The binder covers a mostly helical patch near the N-terminus of an ArsR family transcriptional regulator from Gammaproteobacteria. The patch takes in the end of one helix, the loop that follows it and one face of a neighboring helix, and it mixes charged, polar and hydrophobic side chains.

The target sequence, which may be one domain of the full protein, is: MKHISHKIDLQKLINDYELDVSTSDGGQKLYSILVDLIQNTPNQDIFYLALKNAFFGASFAREGIVKVAKHFRMQKGVCLVDMQNEEILENLFSGIARLKQPIPYYFEGKLQLVHEDKVGAPSKTNAPIYHYVLDRELSTASEVADKFDLKVNNASTKLKALYEEGFLLRKEEKSATGGIEFFYFAIK

The starting design, a 63-residue minibinder, is: ETLKERVANDPGVQARFRELAAEYGDDDDRIAAELQVFASERHPEYLPDFFMRVLVKKLRRMQ

Here is the predicted structure of the unmutated complex.
Amino acid sequence: MKHISHKIDLQKLINDYELDVSTSDGGQKLYSILVDLIQNTPNQDIFYLALKNAFFGASFAREGIVKVAKHFRMQKGVCLVDMQNEEILENLFSGIARLKQPIPYYFEGKLQLVHEDKVGAPSKTNAPIYHYVLDRELSTASEVADKFDLKVNNASTKLKALYEEGFLLRKEEKSATGGIEFFYFAIK
Amino acid sequence: ETLKERVANDPGVQARFRELAAEYGDDDDRIAAELQVFASERHPEYLPDFFMRVLVKKLRRMQ
């Protein structure tokens, strides 16, 4: 209860566990710490990793940040916050490309995807649907179908692809009639 | 104060370390494993094997 954090302070973890931010080994140690923390917070869907005062290399970021997001794909989201500028995010580029795992972040109040112009973005076909979902709290296949003039089955397939690719999460709800409906949301 | 400092400065952890060192001598891996059980009951933070090995080395230097 008291250990559920709204933000994970990355620099505090680096200091507390004396992690080597320049190596993959240091990243692997961060991975074990973050997986433990997230697994022990089952009532929280999205975890905010605060980058304030943090500096780290590309192999550390791949092993300790991008791999954590990939590990929890379809279950939990990781979103980066509190960086002073966007330059630190360049150290995530190779990990995102190698692991094919999108990473969202907030900067100056705006949610974006790291390396969005190259490898961090949804397909051209699915990008409008991703942004529609991003602008809302929850979205269903029916709502997306209506917005984009698609059959509901086609909208459902596109939403499922975004979910499986790590751009969205979803919740399964039972209707009053006993059916199952998926509610999709962005990692924000 | 770092996590290592907080745990190492716990008098109960220090006392348990001394017992384990008397029993297991220089077997730091065995001491770290046994100390982890005790320390986990007193400190809610995640205490993985790599951290416990660092902690044992610090505790030896404090003796």

All structures and changes in binding described here are computational predictions, not experimental observations. Each trial mutates the working design, meaning the best design so far, and is compared with it. The starting design has no reliably predicted position on the target, so none of its residues can be assigned a contact.

Trial 1 changes L to Y at position 3, in the binder's first helix, where the leucine has no established partner. The mutation is disfavored by the calculation. The variant also lacks a dependable pose, so there are no contacts to explain why a larger aromatic side chain with a hydroxyl fares worse. L3 stays.

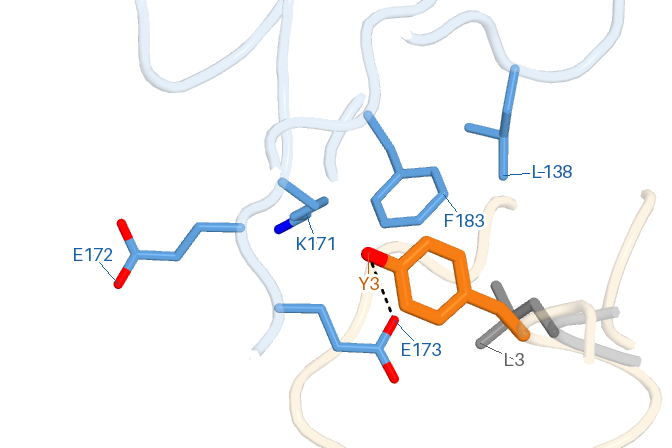
L to Y at position 3, with the old binder laid onto the new pose near target L138, K171, E172, E173 and F183; in the close-ups the old side chain is gray, the new one orange and the target's residues blue. Here and below, any dashes link polar atoms that lie close in one sampled model; the discussion ignores those that don't recur across predictions.

Trial 2 combines E to I at position 45 with Y to G at position 46, both in the loop before the binder's fourth helix. Neither original residue has an assignable contact. The pair underperforms in silico and is dropped. The placement remains uncertain, and the effect of replacing a charge with a branched hydrocarbon cannot be separated from that of removing an aromatic ring.

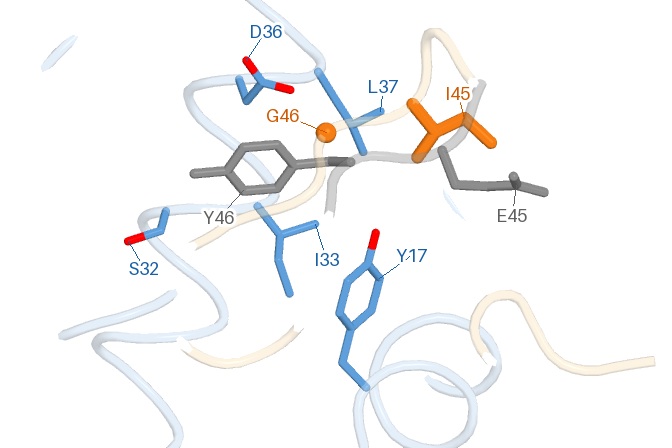
E to I at position 45 and Y to G at position 46, with target Y17, S32, I33, D36 and L37.

Trial 3 changes F to L at position 50, in the fourth helix, where the phenylalanine's partners are undefined. The modelled interaction gets weaker, and F50 is retained. Leucine is still hydrophobic but lacks the broad, flat face of the ring. Without a trustworthy pose, this difference cannot be tied to any target residue.

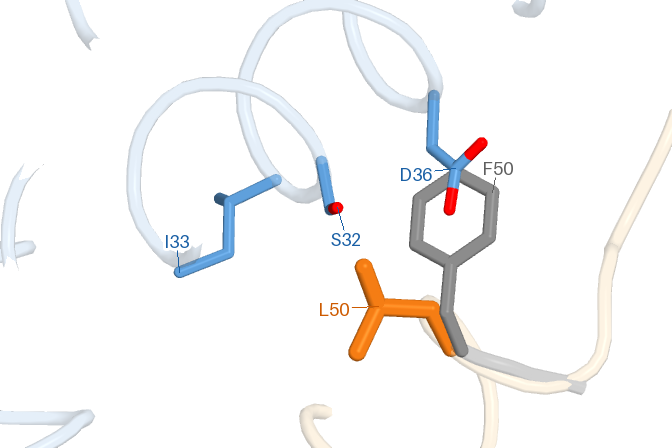
F to L at position 50, with the old binder laid onto the new pose beside target S32, I33 and D36.

Trial 4 returns to the first helix with L to M at position 3, again with no known contact for the leucine. The calculation disfavors the variant, which is not kept. No binding mode emerges to explain the result, although leucine has now been preferred over both a bulkier ring and a more flexible, unbranched chain.

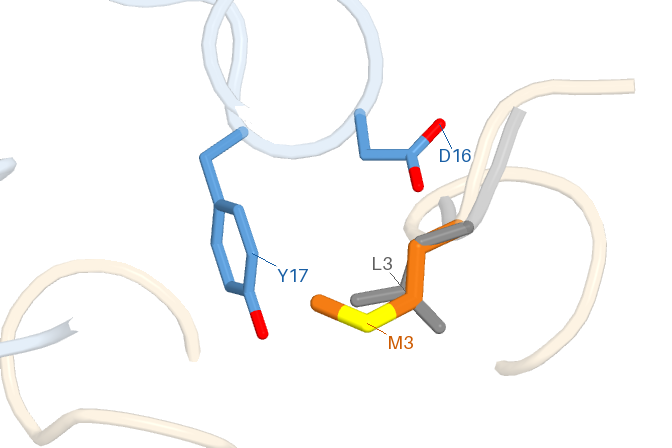
L to M at position 3, with target D16 and Y17.

Trial 5 pairs R to E at position 6, in the first helix, with F to L at position 51, in the fourth. Neither starting residue can be placed against the target. This variant underperforms in silico and is set aside. Its pose is unresolved too, so the charge reversal, the lost ring or both could be responsible.

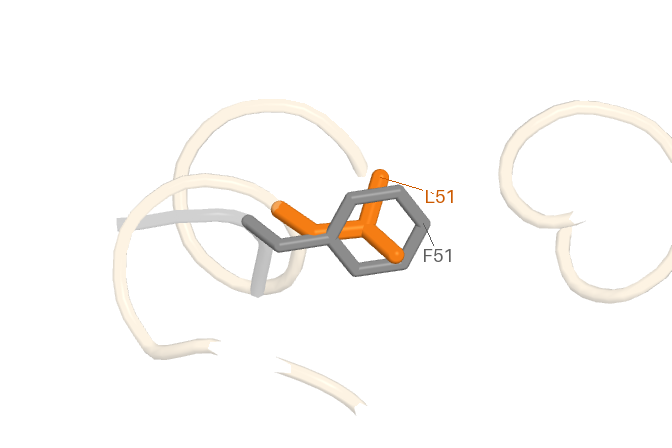
F to L at position 51, with the old binder laid onto the new pose and no target residue close enough to be drawn.

Trial 6 changes V to L at position 54, in the fourth helix, where the valine has no defined target contact. The modelled interaction gets much stronger. The binder now adopts a credible pose, in which L54 rests against target E18. Leucine reaches farther than valine and may meet the hydrocarbon portion of the glutamate side chain. It also suits a helix better than the beta-branched valine does, so part of the gain may come from steadying the binder itself. The variant becomes the working design.

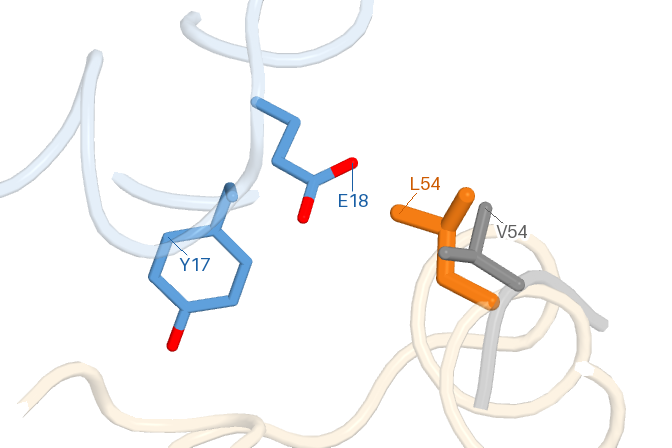
V to L at position 54, with target Y17 and E18.

Trial 7 changes K to R at position 58, one turn farther along the same helix. The lysine makes no persistent contact with the target. The substitution is disfavored by the calculation, and K58 stays. The arginine keeps the positive charge but finds no lasting partner either, so the contacts do not account for the decline.

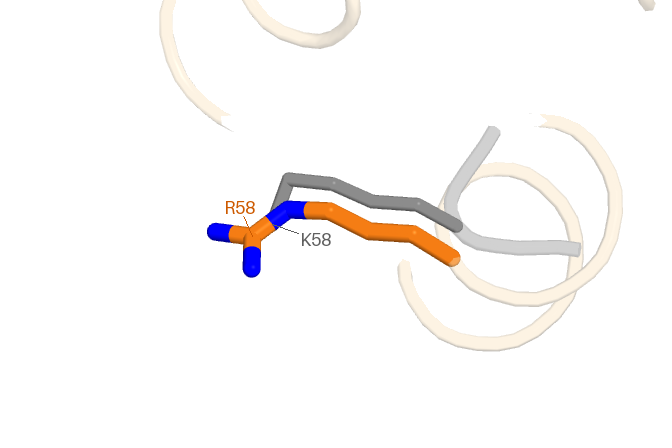
K to R at position 58, with no target residue close enough to be drawn.

Trial 8 changes K to M at position 4, in the first helix, where the lysine forms a salt bridge with target E18. The variant outperforms the working design in silico and replaces it. M4 only grazes target D16 and E18. Elsewhere, binder T2 comes to lie against target N15, while binder L54 loses its contact with E18. An exposed salt bridge often contributes little, because both charges must give up some water to form it. Removing this one may let the binder's N-terminus settle more favorably, which is a likelier explanation than the methionine's own faint contacts.

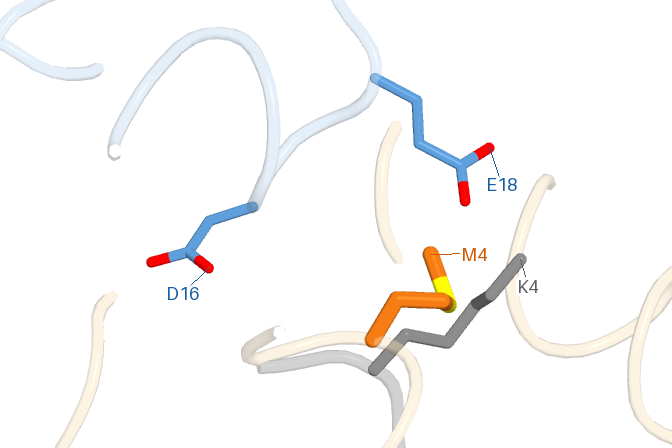
K to M at position 4, with target D16 and E18.

Trial 9 changes F to Y at position 50. In the working design, the phenylalanine sits among target Y17, L19, K29 and I33, a largely nonpolar site between the loop and the neighboring helix. The calculation strongly disfavors the mutation, and it is discarded. Y50 makes a hydrogen bond to the backbone of target Y17 and still leans on K29, but the packing against Y17, L19 and I33 is gone, as is the contact between binder T2 and target N15. Accommodating the hydroxyl probably displaces the ring from its hydrophobic surroundings, at a cost the new hydrogen bond does not repay.

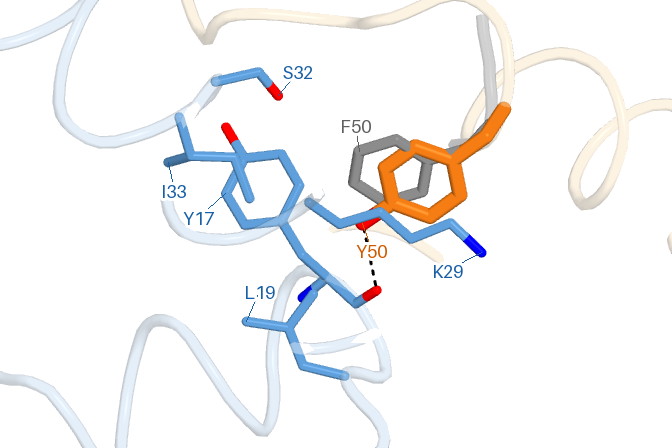
F to Y at position 50, with target Y17, L19, K29, S32 and I33.

Trial 10 changes M to L at position 4, where the methionine lightly brushes target D16 and E18. The modelled interaction is essentially unchanged. L4 makes fuller contact with E18, but this brings no evident advantage, which suggests that either medium-sized nonpolar side chain serves here. The working design keeps M4.

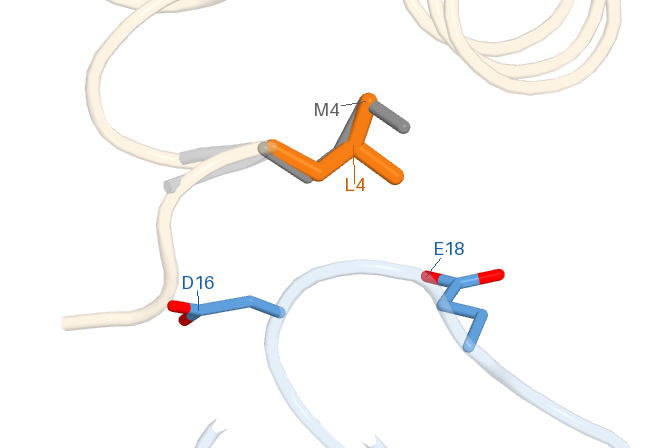
M to L at position 4, with target D16 and E18.

Trial 11 combines T to Y at position 2 with L to M at position 3. Binder T2, just ahead of the first helix, lies against target N15. Binder L3 forms a backbone hydrogen bond with target D16 and nestles against D16 and Y17. The double mutant underperforms by a wide margin in silico and is rejected. It no longer has a well-defined pose. The tyrosine may be too bulky for the space beside N15, or the methionine may fit less snugly than leucine. Methionine at position 3 was also disfavored in trial 4, but in a different background, so the blame here cannot be apportioned.

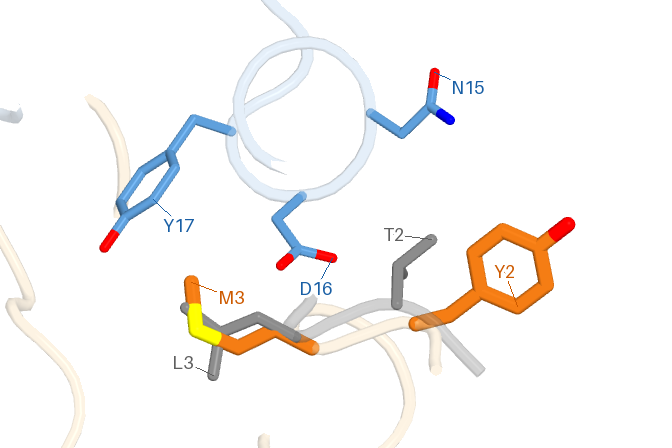
T to Y at position 2 and L to M at position 3, with target N15, D16 and Y17.

Trial 12 combines V to A at position 37, in the third helix, with K to R at position 58, in the fourth. Neither original residue holds a consistent contact with the target. The pair is favored by the calculation, and both mutations enter the working design. A37 remains without a regular target partner, whereas R58 forms a salt bridge with target E18.

The same arginine was disfavored in trial 7, when it made no such bridge and binder K4 was paired with E18. Replacing that lysine may have left the glutamate available to R58. However, the smaller side chain at position 37 could also adjust how the binder's helices sit together, and no variant tests either mutation alone in this background. The gain therefore belongs to the pair.

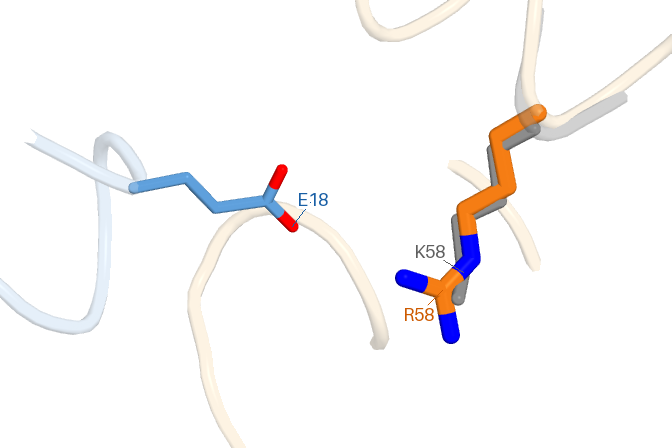
K to R at position 58, with target E18.

Trial 13 changes F to G at position 50, removing the ring that lies against target Y17, L19, K29 and I33. The modelled interaction gets much weaker, and the mutation is not carried forward. The variant cannot be placed reliably on the target. Glycine presumably leaves the hydrophobic site empty, and its flexibility may also loosen the fourth helix.

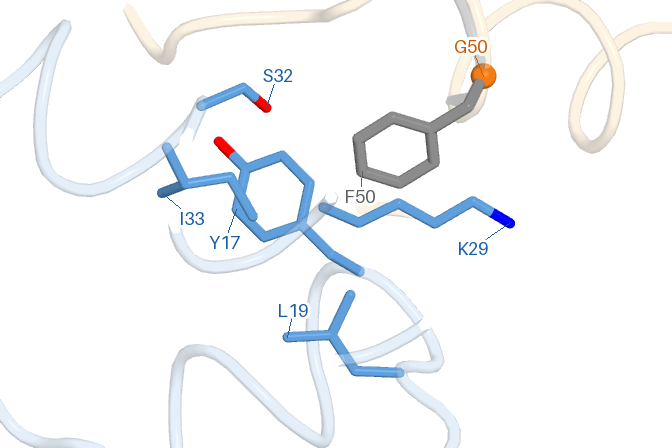
F to G at position 50, with the variant laid onto the earlier design's pose beside target Y17, L19, K29, S32 and I33.

Trial 14 changes E to Q at position 5, a first-helix residue with no sustained target contact. The two designs perform about equally in silico, and E5 remains. Q5 does not engage the target either. Exchanging a carboxylate for an amide of similar size apparently matters little at this position, even close to the target's acidic D16 and E18 in the neighboring interface.

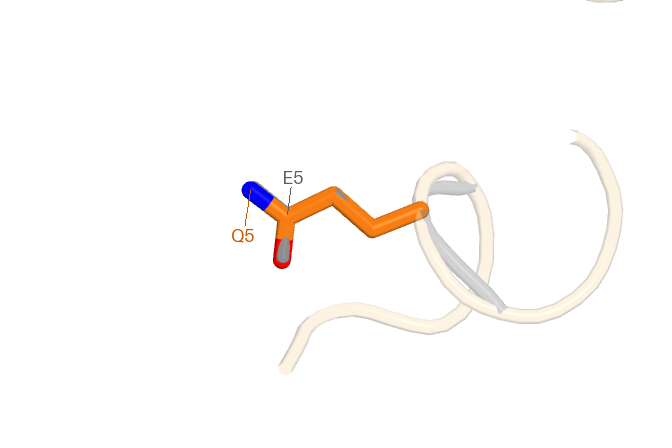
E to Q at position 5, with no target residue close enough to be drawn.

Trial 15 changes H to Y at position 43, in the loop after the third helix, where the histidine has no regular contact with the target. The calculation shows no clear preference, so H43 is kept. The tyrosine likewise stays out of the interface, and its larger ring probably has no target surface to work with.

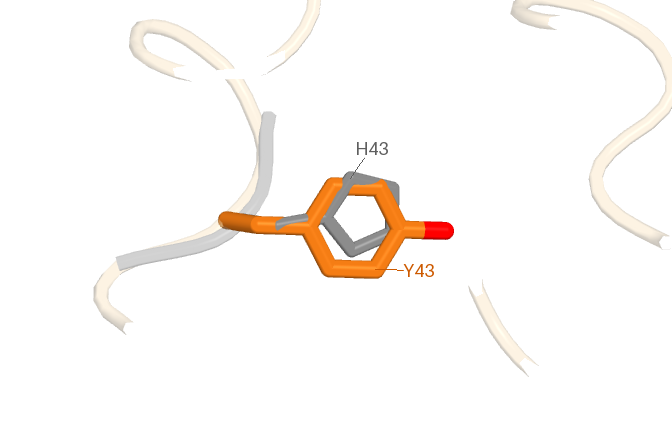
H to Y at position 43, with no target residue close enough to be drawn.

Trial 16 combines Y to K at position 46 with F to V at position 50. Binder Y46 hydrogen-bonds to the backbone of target Y17 and lies along S32, I33 and D36, while binder F50 occupies the adjoining site formed by Y17, L19, K29 and I33. The combination is heavily disfavored by the calculation and is dropped. No dependable pose survives. Lysine could in principle pair with target D36, but it lacks the tyrosine's flat surface and hydroxyl, and valine is probably too short to fill the phenylalanine's place. Their separate costs are unknown.

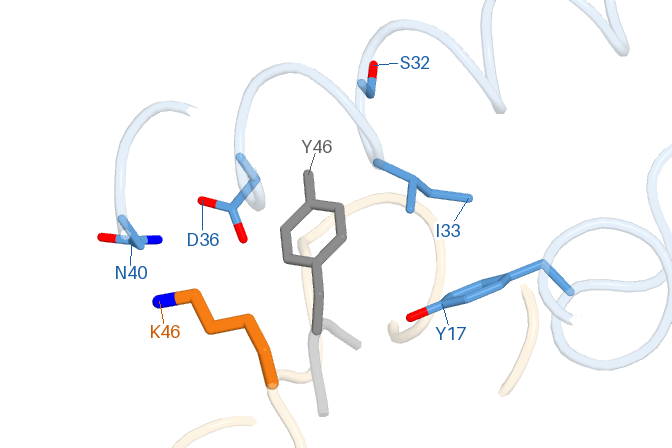
Y to K at position 46, with target Y17, S32, I33, D36 and N40.

Trial 17 changes F to D at position 50, where the ring again starts out against target Y17, L19, K29 and I33. The variant falls far short of the working design in silico, and F50 stays. The prediction no longer settles on a binding mode. Although target K29 offers a positive charge, aspartate would have to shed water beside L19 and I33 while leaving much of the site unfilled. This reading fits the other substitutions at position 50, all of which shrink the side chain, add polarity or both.

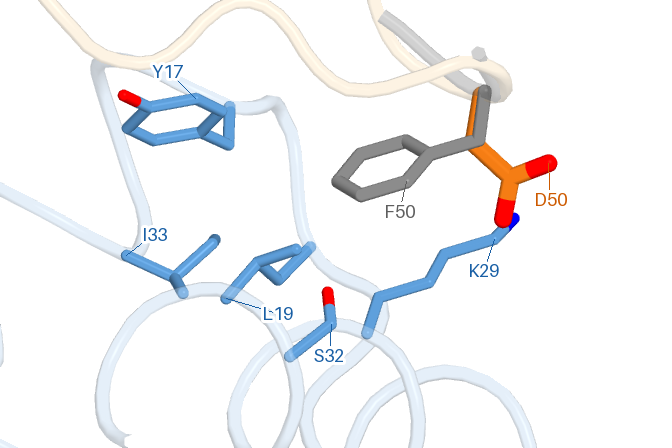
F to D at position 50, with the variant laid onto the earlier design's pose beside target Y17, L19, K29, S32 and I33.

The best design overall is the one produced in trial 12. It carries K to M at position 4, V to A at position 37, V to L at position 54 and K to R at position 58. The calculation favors it strongly over the start, and its interface is predicted with confidence.

Its sequence is: ETLMERVANDPGVQARFRELAAEYGDDDDRIAAELQAFASERHPEYLPDFFMRLLVKRLRRMQ

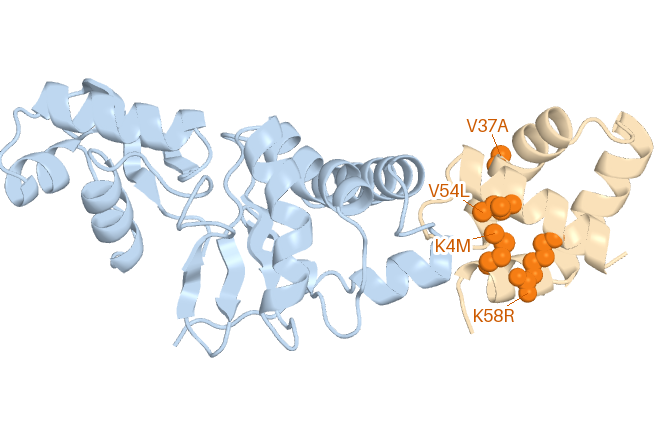
The whole final complex, with the target in pale blue, the binder in pale orange and the side chains that differ from the start as orange spheres.

Against this target, the predictions favor a binder that gathers hydrophobic side chains around target Y17 and extends onto the helix face bearing K29, S32, I33 and D36. The clearest preference is for phenylalanine at binder position 50, against target Y17, L19, K29 and I33. Binder P48 and F51 add packing on Y17, and binder Y46 links the backbone of Y17 to S32, I33 and D36. These supporting roles rest mainly on the modelled contacts, since positions 46 and 51 were changed only in pairs and position 48 was not varied.

At the binder's N-terminus, the predictions favor keeping the small T2 against target N15 and L3 against D16 and Y17. Position 4, which meets target E18 in the final design, does better with methionine than with lysine and about as well with leucine. Arginine at position 58 supplies the salt bridge to E18, although it is favored only in a design that also has M4 and A37. Leucine is strongly preferred to valine at position 54, even though its direct contact does not persist.

The changes the predictions most clearly warn against are a smaller, charged or hydroxyl-bearing side chain at position 50 and the joint replacement of T2 and L3. The substitutions tried at positions 5 and 43, outside the interface, offer no predicted gain. A new hydrogen bond or salt bridge is not enough by itself to improve modelled binding, and the designs that do best keep the hydrophobic packing around target Y17 intact.